# Designing a minibinder for TraJ

The target is TraJ, the IncF plasmid conjugative transfer regulator from Escherichia coli.

Target sequence: MYPMDRIQQKHARQIDLLENLTAVIQDYPNPACIRDETGKFIFCNTLFHESFLTQDQSAEKWLLSQRDFCELISVTEMEAYRNEHTHLNLVEDVFIQNRFWTISVQSFLNGHRNIILWQFYDAAHVRHKDSYNQKTIVSDDIRNIIRKGK

Starting binder sequence: MKFTEEEKEAIRRFLEEYLEIKKEAREKLPKGASEEEAQEFSSRFSGVFADARKVLGKEAYEEFLRAIKDSR

All structures and outcomes described here are computed predictions, and none comes from an experiment.

## Across the binder's three helices

What does K22N/A25L/F41E do to the starting binder? The start has no reliable placement on TraJ, so the old residues have no contacts to assign. The variant is a poorer predicted binder. It cannot be placed reliably either, which leaves the reason unknown, and the start remains the working design.

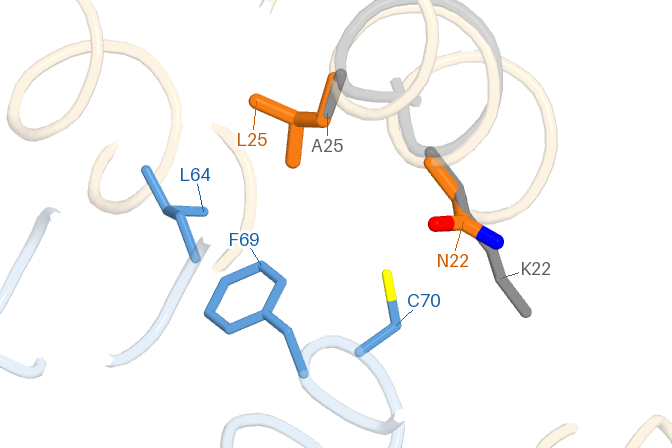
K22N and A25L near target L64, F69 and C70, with the old binder overlaid on the new pose; old side chains are gray, new ones orange and target residues blue. Throughout, dashed lines are the polar contacts of just the one model drawn; the description keeps to bonds found in a majority of the models.

How does L29H/F41M/L65I fare, with an edit in each helix? The old contacts are again unknown. This step is expected to reduce affinity and is dropped, with no trustworthy pose to explain why.

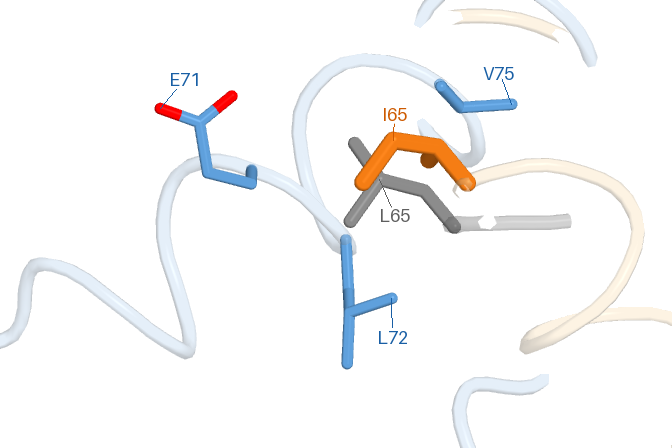
L65I beside target E71, L72 and V75.

What follows from R66N, which removes a positive charge from helix 3? The arginine has no known partner. Predicted affinity hardly changes, the placement stays uncertain, and the binder keeps R66.

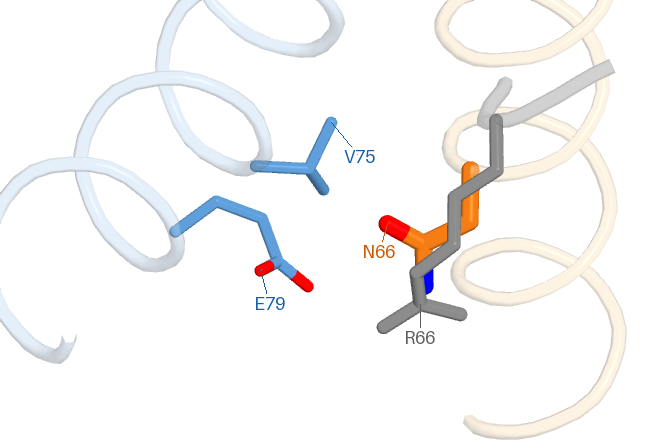
R66N beside target V75 and E79.

What if A38F puts an aromatic ring on helix 2, replacing an alanine with no known contacts? A poorer predicted binder results. Its pose is too uncertain to interpret, and the edit is discarded.

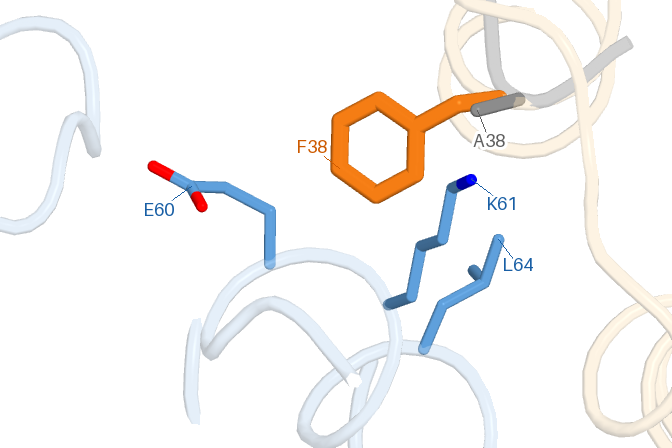
A38F near target E60, K61 and L64, with the old binder overlaid on the new pose.

How does K69R, an exchange of positive side chains on helix 3, turn out? The lysine has no assignable contacts. The edit is expected to enhance affinity and enters the working design. The binder now has a defined pose, with R69 lying against target T76 and V91 and forming a salt bridge to target E79. Since the charge is unchanged, arginine's longer reach and broad, flat tip probably make the difference.

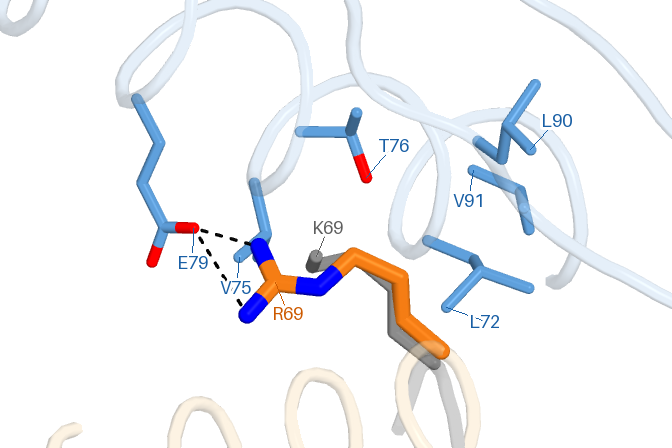
K69R among target residues including T76, E79 and V91.

## Around the target's strands and helix

What comes of R26K/K31R/F49M? Binder R26, on helix 1, pairs with target D93 and touches target F100, but lies near the target's positive R127. Binder K31, in a loop, has no lasting contact, and F49 on helix 2 rests on target D68.

This is a far better predicted binder, and all three edits carry forward. Binder K26 keeps both partners without the close approach to target R127, M49 still meets target D68, and R31 stays free. Binder R66 loses a salt bridge to target E79. Reduced repulsion may explain the gain, though no edit is tested alone.

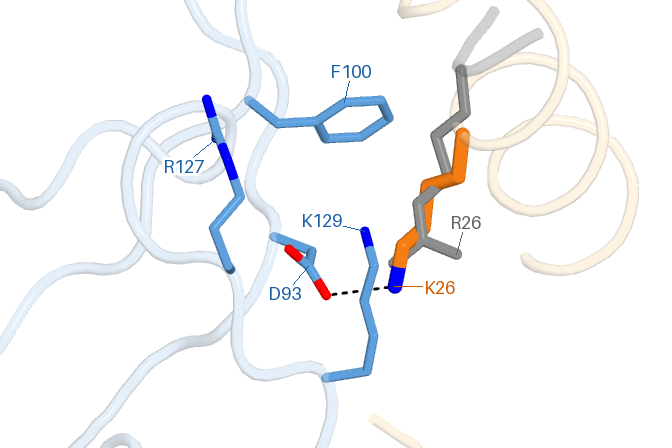
R26K with target D93, F100, R127 and K129.

How does helix 2 take A38N/Q39Y/S42L? Binder A38 sits against target N98, Q39 grazes that same residue, and S42 touches target F95. The step is expected to reduce affinity greatly and is rejected. No reliable pose remains; perhaps the larger side chains crowd a close-fitting patch.

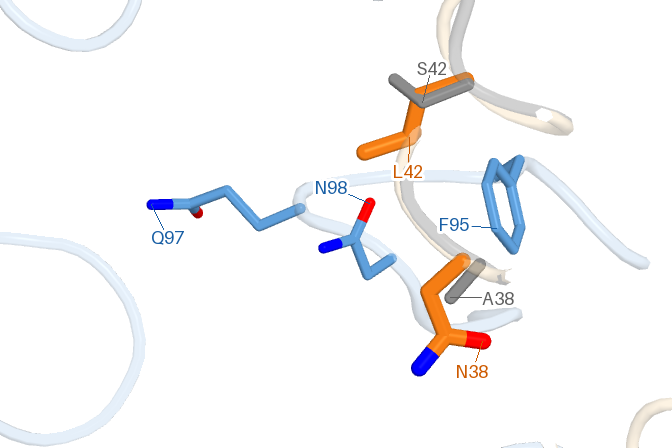
S42L and A38N near target F95, Q97 and N98, with the variant overlaid on the earlier pose.

And what about A38G/S42V/M49I? The old residues touch target N98, F95 and D68, respectively. The variant is a much poorer predicted binder, so the working design stands. The placement again becomes uncertain. Flexible glycine and beta-branched valine and isoleucine may unsettle helix 2, or positions 38 and 42, edited in both steps, may tolerate little change.

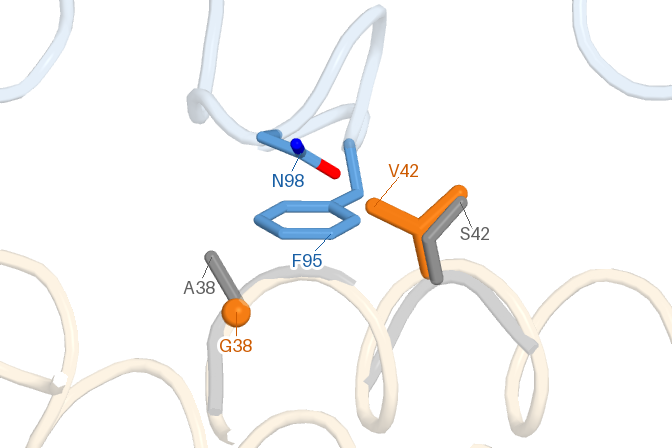
S42V and A38G near target F95 and N98, with the variant overlaid on the earlier pose.

What happens when K22E/R53M/R66E makes the binder more negative? Binder K22 touches target D93 and F100, and R66 touches target V75. Binder R53, on helix 2, forms salt bridges to target D68 and E71 while lying against the like-charged target R67.

Predicted affinity falls sharply, and the edits are dropped. The binder adopts a different pose, with M53 on target Y81 and neither glutamate in steady contact. Losing the salt bridges and adding negative charge near an acidic surface could both contribute.

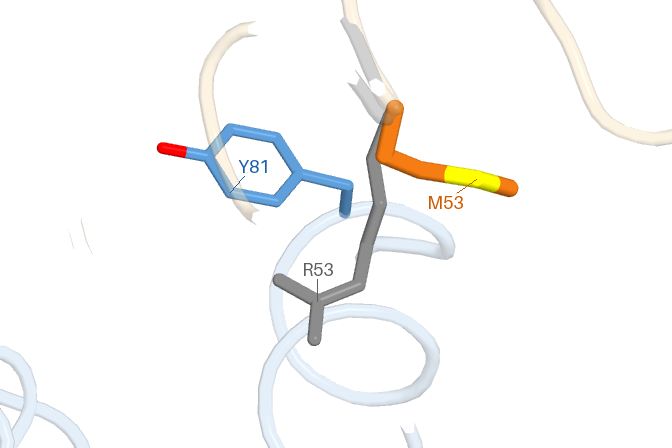
R53M near target Y81, with the old binder overlaid on the new pose.

## The edges of the interface

Where does K22R/Q39N/R72S lead? Binder K22, on helix 1, lies against target D93 and F100. Binder Q39 only brushes target N98, as the terminal R72 does target E92 and S131.

Together the edits are expected to enhance affinity, and they join the working design. Binder R22 keeps only the target F100 contact, N39 hydrogen-bonds to target N98, and S72 settles against target E92, bonding to its backbone. Shorter polar side chains seem to fit here, although the credit cannot be divided.

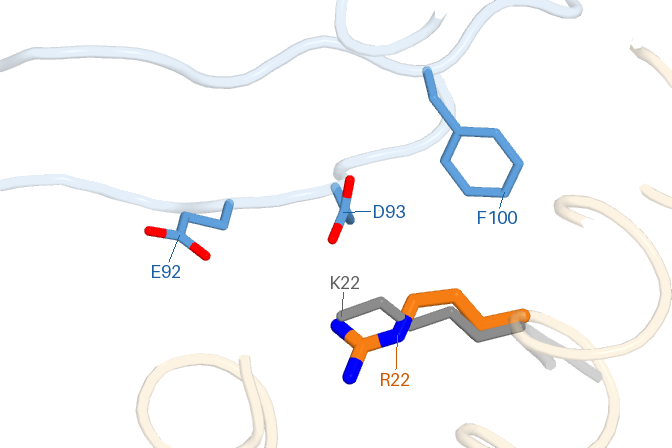
K22R with target E92, D93 and F100.

What is the effect of E36A/S46H/S72N? On helix 2, binder E36 has no steady partner and S46 skims target D68; S72 bonds to the backbone of target E92. The variant is a comparable predicted binder and is not adopted. Binder H46 gains a hydrogen bond to target D68, N72 touches target E92 without the backbone bond, and A36 stays free. These changes may cancel, or each may matter little.

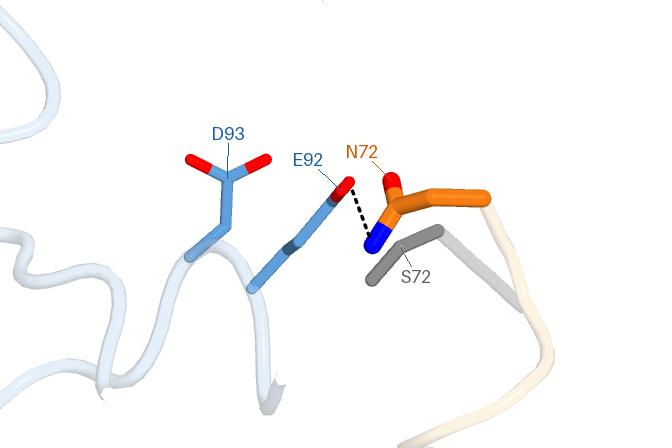
S72N with target E92 and D93.

What does S72N do alone, replacing the serine bonded to target E92? Expected affinity is about the same, and serine stays. Binder N72 only grazes target E92 and D93, which suggests that the backbone hydrogen bond contributes little.

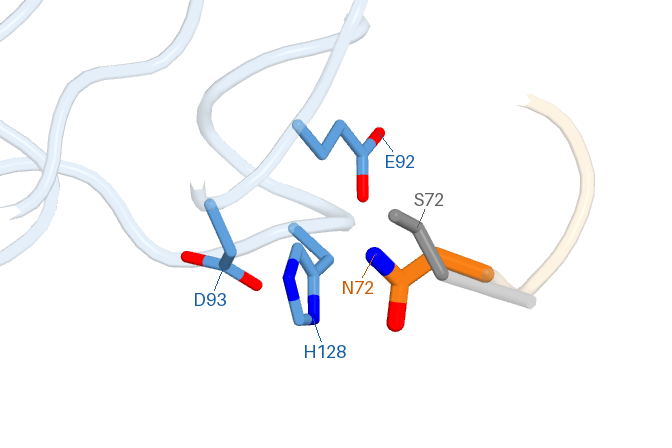
S72N with target E92, D93 and H128.

## The contact faces of binder helices 1 and 2

How does R53L fare, putting leucine where arginine pairs with target D68 and E71? It is expected to reduce affinity greatly and is discarded. Binder L53 makes no lasting contact, and N39 also loses its bond to target N98. The salt bridges apparently outweigh any repulsion from target R67, and a hydrocarbon side chain cannot replace them.

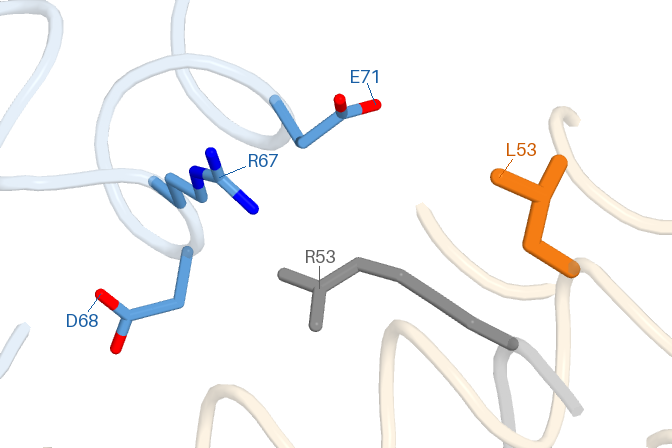
R53L with target R67, D68 and E71.

What about N39L, at the asparagine that hydrogen-bonds to target N98? The result is a far poorer predicted binder, so asparagine stays. Binder L39 finds no steady partner, and K26 loses its packing against target D93. Leucine is similar in size, but its side chain cannot hydrogen-bond, so polarity probably matters here.

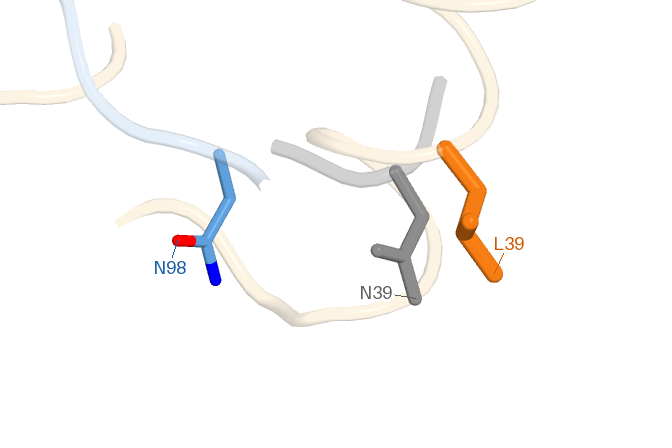
N39L beside target N98.

How does F14W/L29M/S72N compare? On helix 1, binder F14 has no steady target contact and L29 rests on target F95; S72 bonds to target E92. This step is expected to reduce affinity markedly and is set aside. The contacts do not explain it: binder M29 still meets target F95, N72 touches target E92, and W14 has no steady partner. Since S72N alone is neutral, the helix 1 edits are the likelier cause, perhaps by disturbing the binder's own packing.

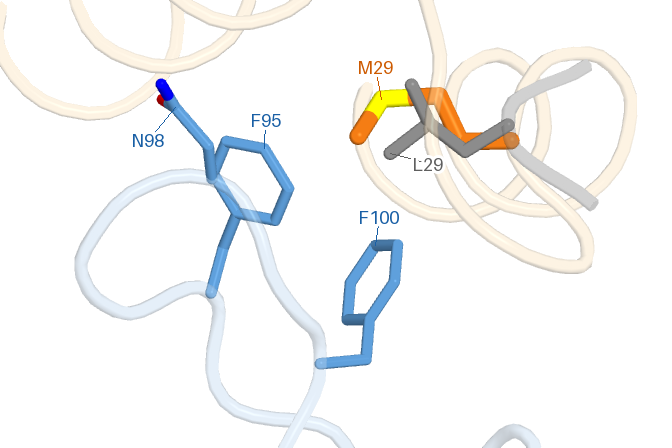
L29M with target F95, N98 and F100.

What does K26T/N39D/F41L bring? Binder K26 pairs with target D93 and touches target F100, N39 bonds to target N98, and F41 lies against target F95. A much poorer predicted binder emerges and is rejected. It has no dependable pose. Removing a positive charge, an amide and an aromatic ring could each hurt, but their effects cannot be separated.

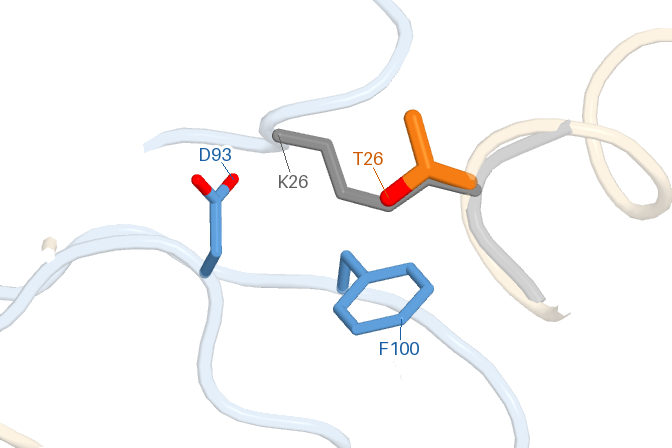
K26T near target D93 and F100, with the variant overlaid on the earlier pose.

What results from L29I/R53Q/S72L? Binder L29 touches target F95, R53 pairs with target D68 and E71, and S72 bonds to target E92. The edits are expected to reduce affinity substantially and are not kept.

Binder I29 retains its contact, but Q53 merely brushes target E71 and L72 has no steady partner. Binder F45 trades target F100 for D68, M49 gains target L72, and N39 loses its hydrogen bond. The missing charge at position 53 is a likely cause, consistent with the leucine and methionine variants.

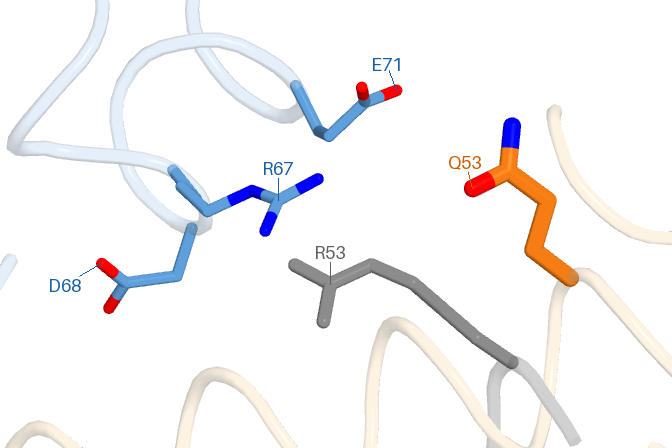
R53Q with target R67, D68 and E71.

## The whole interface

The best design carries K22R/R26K/K31R/Q39N/F49M/K69R/R72S. It is a far better predicted binder than the start, with a confidently modelled interface.

Final binder sequence: MKFTEEEKEAIRRFLEEYLEIRKEAKEKLPRGASEEEANEFSSRFSGVMADARKVLGKEAYEEFLRAIRDSS

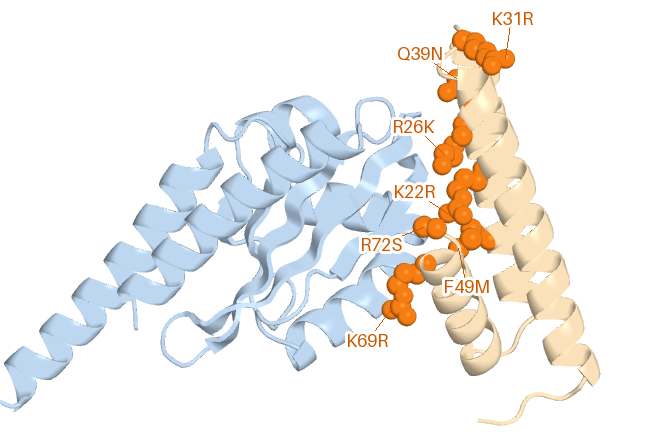
The final complex, with the target pale blue, the binder pale orange and side chains that differ from the start as orange spheres.

The predictions favor positive binder residues facing TraJ's acidic ones: R53 for target D68 and E71, R69 for target E79, and K26 for target D93. They also favor a short polar side chain, N39, facing target N98. Single edits support the choices at 39, 53 and 69, while the evidence at 26 comes from combined edits.

Nonpolar packing fills out the modelled interface. Binder A25, L29, F41 and F45, together with R22, cover the target's F95 and F100 patch. Binder L65, R66 and I68 lie along the target helix around L72 and V75, while binder Y61 hydrogen-bonds to target E71. Binder position 72 accepts serine or asparagine.

The predictions argue against an uncharged residue at binder position 53 and leucine at 39. More tentatively, they discourage acidic residues at 22 and 66, replacing the small A38 and S42, and changing F14 and L29 together.